# Fitting a minibinder to an HPt domain-containing protein

The site on this HPt domain-containing protein from Imperialibacter poses a mixed chemical problem. Its helices expose aromatic and aliphatic side chains among charged ones, beside an acidic loop. A binder has to cover greasy surface without stripping water from polar groups that then find no partner.

Target sequence: MNTAVTLEQPKPLNIDFSIYTDDDQEFKKELCLLLVDNVKELHAALQESVQAGNLATFSATCHKVAVSIDMIDDHHVNTLIEKVKDAFYAQHPLLIAQYTSRLSAALLQLVIDIEAEIAMR

Starting 90-residue minibinder: SNEVDKEAIEELIEKVKALIEAIEEGIDPEELVERVRELKEDLREEMGDRVRVFEFELEPDVVDPFILKLLKRNSEVALKRLKRELAAAQ

Predicted complex (target, then binder):
């Protein structure tokens, strides 16, 4: 069985809140709504950094929302964040365009996945 | 580690209650992070693994509505577990 990209496809629901939620579905929903807000903020910061041609806003926002990103623990998103930073550091226009486009799409998909988790209960 | 006395548990309960109230009143982020760090250390020292909460690292500049809701919930869980331990301590 091919397991490429399995972290994205087989577990869009796999945000582990068990230590925090104590099976409280209303709290889980409230927390997920706040996670969505933070992911959207990161997406907006990425777009601002692309327009500005530097990482200032994106890097500051990555730091601000780090706990949210760590709780989501999406390895695809985490890898793309590092690739975007590397591309900007290298001042490589083609890689910047490639990885910011990929990360933008991944963050928007992440919002969709979290919102789907909320809608299921 | 069943030797936690009732007075120590009661003191921890009061600290957790005070933290919940401070979060609700709009505590300064730098003060919040210091109080959470201190409380985490006190819980670990007095309760060991029996009350494990605040399992993340914080800096003042990351305190936002998500973090505040998470910290308040963690504090409420800690309070529930401490009350359970108090009842058991007799």
């Amino acid at each position: 069985m091919n397991t490429a990209v399995t972290l994205e496809q087989p577990k869009p629901l796999n945000i582990d809140f068990s230590i925090y939620t104590d099976d409280d579905q209303e709290f889980k929903k409230e927390l997920c709504l706040l996670l969505v807000d933070n992911v959207k903020e990161l997406h907006a910061a990425l777009q601002e950094s692309v327009q500005a041609g530097n990482l200032a806003t994106f890097s500051a926002t990555c730091h601000k929302v780090a706990v949210s990103i760590d709780m989501i623990d999406d390895h695809h998103v985490n890898t793309l964040i590092e690739k975007v930073k590397d591309a900007f550091y290298a001042q490589h226009p083609l890689l910047i365009a490639q990885y910011t486009s990929r990360l933008s799409a991944a963050l928007l998909q992440l919002v969709i996945d979290i919102e789907a988790e909320i809608a299921m209960r | 580690s069943n030797e936690v006395d009732k007075e120590a548990i009661e003191e921890l309960i009061e600290k957790v209650k005070a933290l919940i109230e401070a979060i609700e009143e709009g505590i300064d982020p730098e003060e919040l992070v210091e109080r959470v760090r201190e409380l985490k250390e006190d819980l670990r020292e007095e309760m060991g693994d029996r009350v494990r909460v605040f399992e993340f690292e914080l800096e003042p500049d990351v305190v936002d509505p998500f973090i505040l809701k998470l910290l308040k919930r963690n504090s409420e869980v800690a309070l529930k577990r401490l009350k359970r331990e108090l009842a058991a301590a007799q």

All structures and binding outcomes here were computed predictions, and none was measured. Each mutant was made from, and compared with, the best design so far. Replacements were always in the binder, which met the target through a loop and its third helix.

## 1. Asp64Asn

Asp64Asn ranked about the same as the starting design and was not kept. In the binder's loop, aspartate had hydrogen-bonded to target Asn38, whereas asparagine bonded to the backbone of target Lys64. Trading one polar partner for another apparently made little difference.

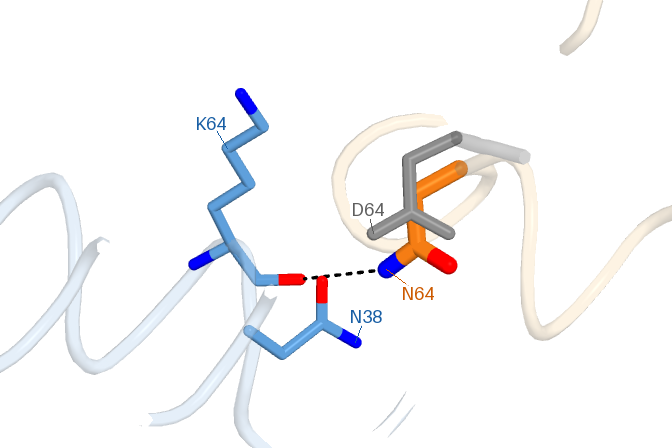
Asp64Asn near target Asn38 and Lys64, with the old side chain gray, the new one orange and target residues blue. Each close-up shows one of several predicted models, with close polar atoms joined by dashes; the text follows the consensus of the predictions, so the two can differ.

## 2. Glu59Asn + Val62Asp

The loop pair Glu59Asn + Val62Asp ranked worse. Glu59 had hydrogen-bonded to target His63, and Val62 had rested against target His63 and Lys64. The mutant could not be placed reliably, so its contacts were unknown, though burying a charge where valine had sat may have been costly.

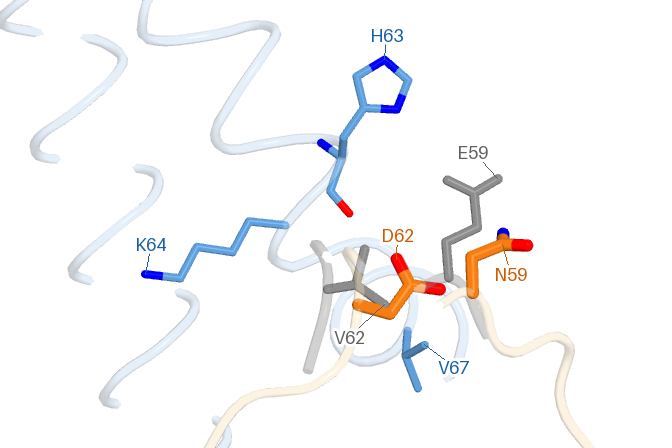
Val62Asp and Glu59Asn beside target His63, Lys64 and Val67.

## 3. Phe56Gly + Val62Ile + Arg73Lys

Phe56Gly + Val62Ile + Arg73Lys left the ranking essentially unchanged, so the starting design stayed. Glycine gave up the loop's contact with target Tyr20, while isoleucine kept valine's partners. On helix 3, lysine preserved the salt bridge to target Asp24 but lost arginine's hydrogen bonds to the target backbone.

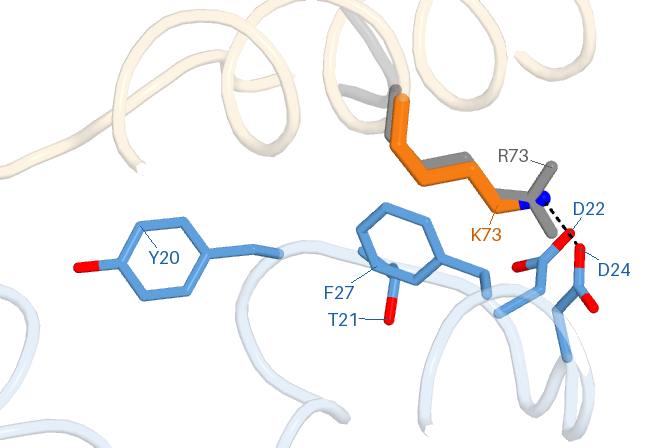
Arg73Lys among target Tyr20, Thr21, Asp24 and Phe27.

## 4. Glu59Pro

Glu59Pro ranked better and became the best design so far. A hydrogen bond to target His63 gave way to light contact with target His63 and Val67, and binder Glu55 gained a backbone hydrogen bond to target Tyr20. Proline restricts backbone motion, so it may have helped by holding the loop in a useful shape.

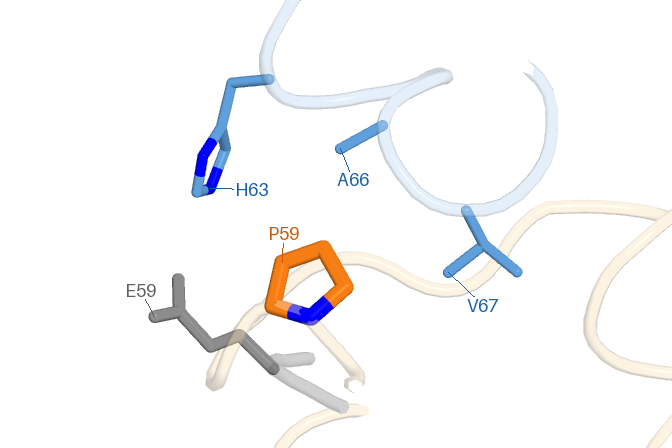
Glu59Pro beside target His63, Ala66 and Val67.

## 5. Ile67Phe + Lys80Leu + Arg81Met

With Ile67Phe + Lys80Leu + Arg81Met on helix 3, the design ranked far worse, and no dependable arrangement emerged. Ile67 had touched target Val67, Lys80 had paired with target Asp22, and Arg81 had lacked a steady partner. Crowding by the ring or loss of positive charge near the acidic loop could have been responsible.

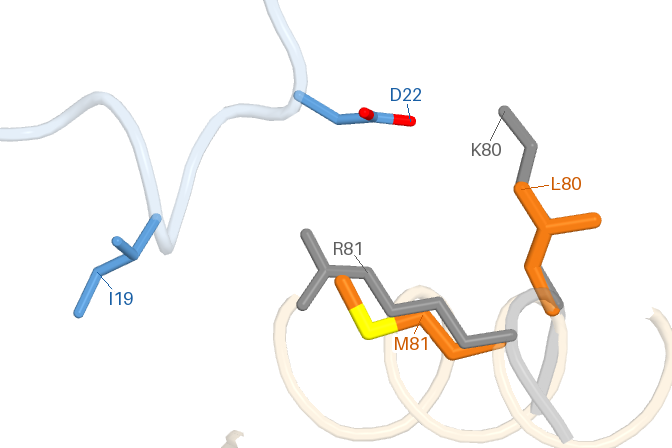
Arg81Met and Lys80Leu, overlaid on the earlier pose, near target Ile19 and Asp22.

## 6. Phe66Gln

Phe66Gln ranked level with the best design so far and was set aside. This helix 3 phenylalanine had contacted target Leu31, Leu34, Leu35, Ser68 and Met71, of which glutamine kept only Leu34. The binder shifted, bringing its Phe56 onto target Val67 and Met71, which may have offset the loss.

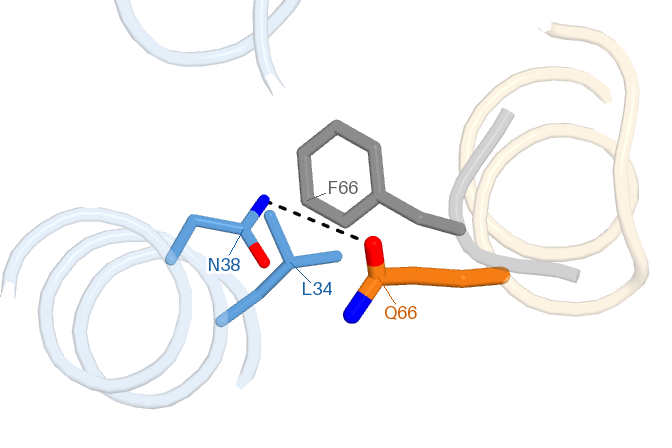
Phe66Gln near target Leu34 and Asn38, with the old binder overlaid on the new pose.

## 7. Val62Ile + Asn74Leu + Arg81Lys

Val62Ile + Asn74Leu + Arg81Lys ranked far better, and all three replacements were carried forward. Asn74 had only grazed target Tyr20, but leucine lay against target Tyr20 and Phe27, a natural fit for a nonpolar side chain. Unlike the unengaged arginine, Lys81 hydrogen-bonded to the backbone of target Ser18 and Ile19 and touched target Asp22.

The binder also shifted, with Ile62 still on target His63 and Phe56 leaving target Tyr20 for target Val67. No single replacement could be given the credit.

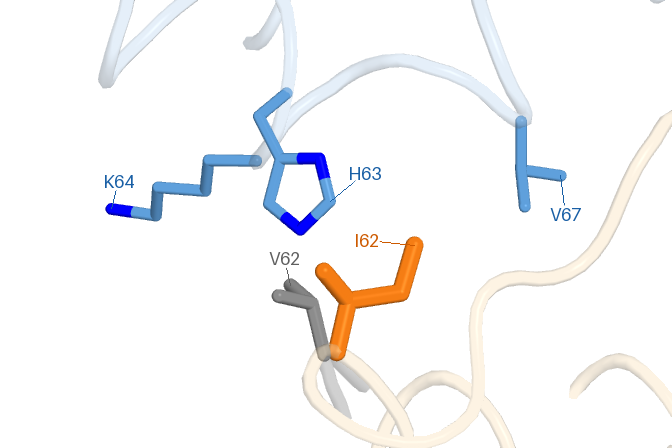
Val62Ile beside target His63, Lys64 and Val67.

## 8. Phe56Asn + Val77Tyr

Phe56Asn + Val77Tyr ranked far worse and yielded no trustworthy model of the complex. Phe56 had covered target Val67, Asp70 and Met71, while Val77 on helix 3 had fitted against target Tyr20, Thr21 and Phe27. Asparagine may have offered too little nonpolar surface, or tyrosine too much bulk.

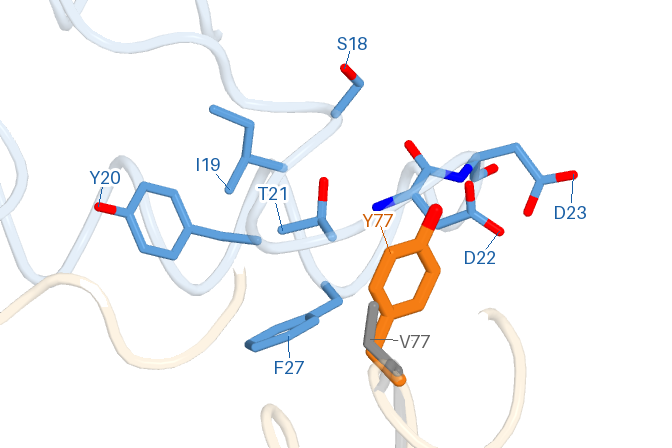
Val77Tyr, overlaid on the earlier pose, near target Tyr20, Thr21 and Phe27.

## 9. Glu55Asp + Glu57Arg + Lys81Pro

The mutant carrying Glu55Asp + Glu57Arg + Lys81Pro ranked worse. In the loop, Arg57 added a salt bridge to target Asp70, but Asp55 lost hold of target Tyr20. Pro81 lost lysine's hydrogen bonds and may also have strained helix 3. The new ion pair did not rescue the combination.

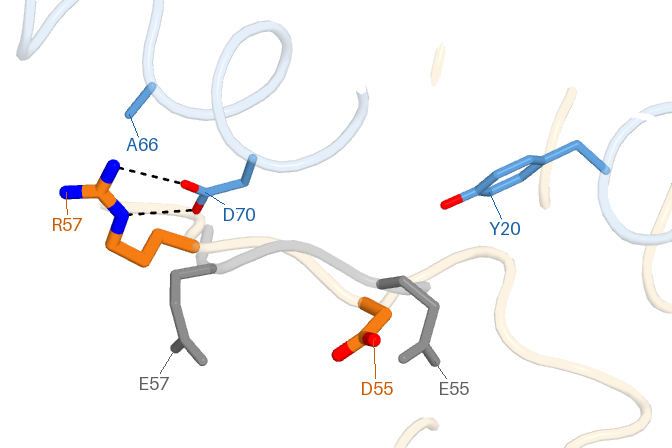
Glu57Arg and Glu55Asp with target Tyr20, Ala66 and Asp70.

## 10. Arg52Met + Arg73Ala + Leu74Gln

Together, Arg52Met + Arg73Ala + Leu74Gln ranked far worse. The binder moved, Met52 lost the loop's packing against target Ile19, and Ala73 could not replace arginine's salt bridges to target Asp24 and Glu30. Gln74 exchanged packing on the target's aromatic rings for hydrogen bonds to its backbone, probably a poor trade because polar groups must shed water to form them.

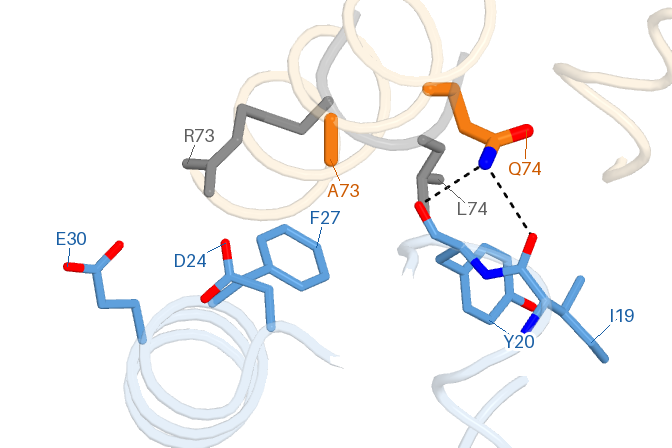
Leu74Gln and Arg73Ala facing target Ile19, Tyr20, Asp24, Phe27 and Glu30.

## 11. Arg52Ala + Ile62Ala + Leu70Ile

Arg52Ala + Ile62Ala + Leu70Ile ranked worse. The alanines only brushed target Ile19 and His63, where the longer side chains had packed. On helix 3, Ile70 met target Leu34 instead of target Phe27. Shorter reach and altered branching may both have loosened the fit.

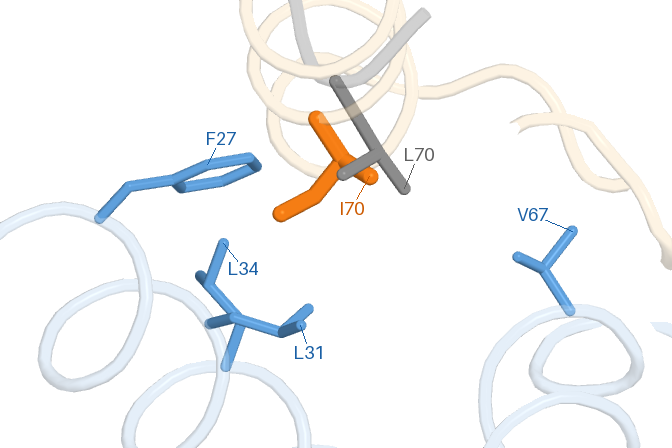
Leu70Ile among target Phe27, Leu31, Leu34 and Val67.

## 12. Glu55Ile + Lys81Thr

After Glu55Ile + Lys81Thr, the design ranked far worse. Ile55 scarcely reached target Tyr20 and lacked the earlier backbone hydrogen bond. Thr81 found no steady partner, presumably being too short to stand in for lysine. Neighbouring Lys80 also lost its salt bridge to target Asp23.

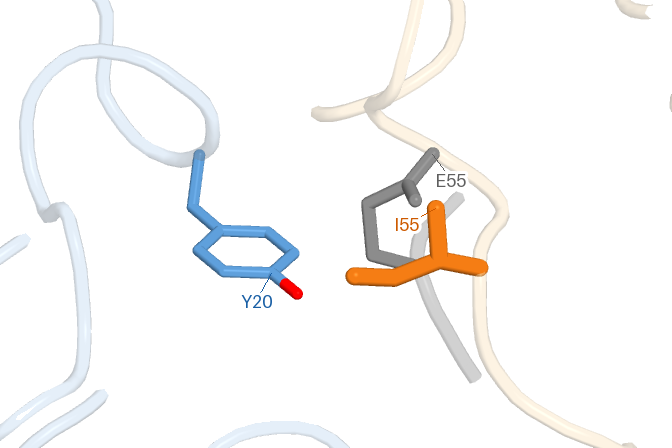
Glu55Ile beside target Tyr20.

## 13. Val4Glu + Val53Ala

The ranking hardly moved with Val4Glu + Val53Ala, and neither replacement was retained. Position 4, on helix 1, had no steady target contact before or after. Val53 in the loop had only skimmed target Ile19 and Tyr20, and alanine still skimmed the former, so there was probably little to lose.

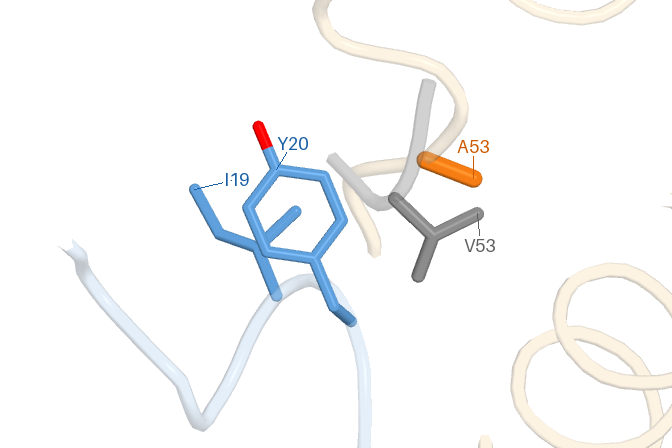
Val53Ala near target Ile19 and Tyr20.

## 14. Val53Leu + Phe56Pro + Arg84Glu

Val53Leu + Phe56Pro + Arg84Glu ranked far worse. Leu53 made no lasting contact, and although Pro56 kept phenylalanine's partners, adjacent Glu57 lost its backbone hydrogen bond to target Asp70. On helix 3, Glu84 put a negative charge beside target Asp22, where arginine had formed a salt bridge. Repulsion and a distorted loop were both plausible causes.

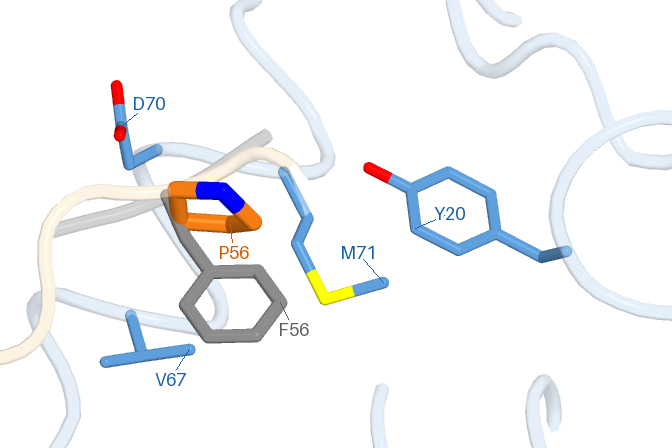
Phe56Pro with target Tyr20, Val67, Asp70 and Met71.

## 15. Glu55Asp

On its own, Glu55Asp ranked about the same and was not adopted. The shorter residue stopped packing against target Tyr20 but kept the backbone hydrogen bond. This suggested that the decline in mutant 9 had involved Glu57Arg, Lys81Pro or their combination with this replacement.

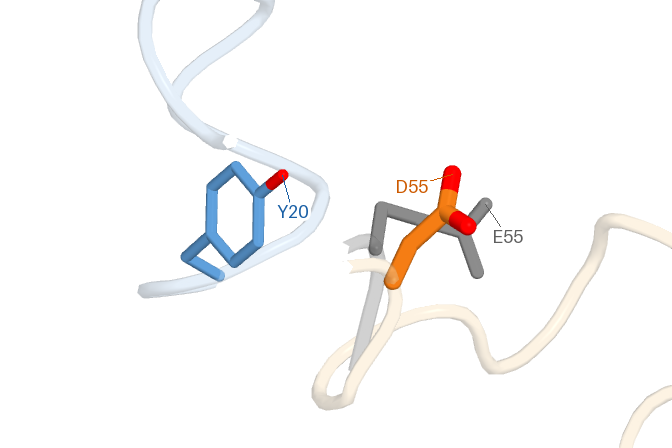
Glu55Asp beside target Tyr20.

## 16. Ile62Leu + Lys81Asn

Ile62Leu + Lys81Asn ranked far worse. Leucine kept contact with target His63 and added target Lys64, but Asn81 lost the bonds to the backbone of target Ser18 and Ile19. Lys80 again parted from target Asp23. The resemblance to mutants 9 and 12 implicated the loss of Lys81, although none of these changed it alone.

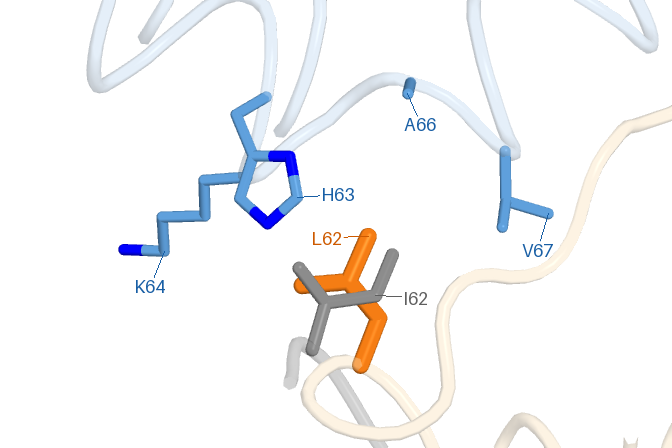
Ile62Leu beside target His63, Lys64, Ala66 and Val67.

## 17. Val53Pro + Phe66Gln

Val53Pro + Phe66Gln ranked better, and both replacements were kept. Pro53 only brushed target Tyr20. Phe66 by now touched just target Leu34, as did glutamine, and binder Leu70 gained contact there too. These small changes did not clearly explain the gain. Proline may have stiffened the loop, but the neutral result for Phe66Gln alone came from an earlier design and could not settle the credit.

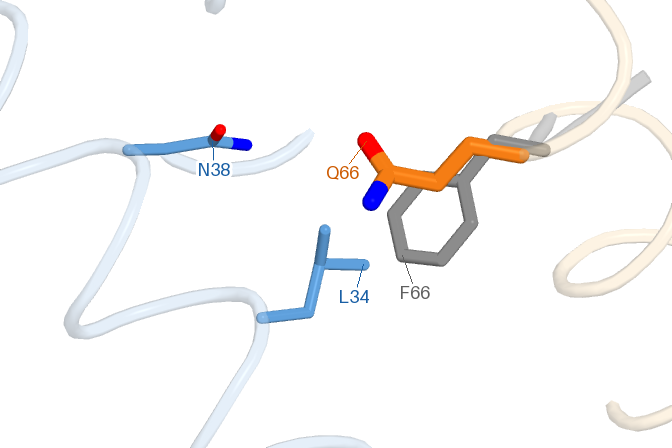
Phe66Gln beside target Leu34 and Asn38.

## What this target wants from a binder

Mutant 17 was the overall best and ranked far better than the start, with a confidently predicted interface. It carried Val53Pro + Glu59Pro + Val62Ile + Phe66Gln + Asn74Leu + Arg81Lys.

Final sequence: SNEVDKEAIEELIEKVKALIEAIEEGIDPEELVERVRELKEDLREEMGDRVRPFEFELPPDIVDPQILKLLKRLSEVALKKLKRELAAAQ

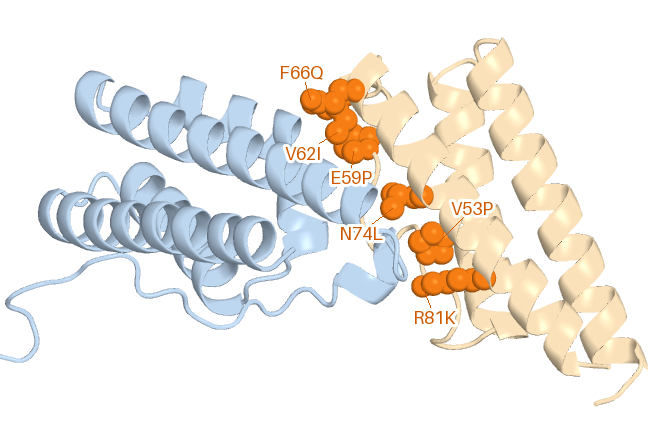
The final complex, with the target pale blue, the binder pale orange and side chains that differ from the start as orange spheres.

On helix 3, the predictions favored aliphatic side chains at Leu70, Leu74 and Val77, covering the patch around target Tyr20 and Phe27. Long, positive side chains flanked them: Arg73 paired with target Asp24 and Glu30, Lys80 and Arg84 met the acidic loop, and Lys81 reached the backbone of target Ser18 and Ile19.

In the binder's loop, they favored Phe56 over target Val67 and Met71, Pro59 and Ile62 against target His63, and a backbone able to hydrogen-bond to target Asp70. Only the benefit of Pro59 was shown in isolation. Position 55 tolerated either acidic residue, and position 66 on the helix needed no ring.

The warnings all came from combined replacements and so remain inferences. For predicted binding, the changes to avoid were shortening Lys81, removing or reversing positive charge near the target's acidic residues, putting bulky rings at binder positions 67 or 77, and making positions 56, 62 or 74 polar.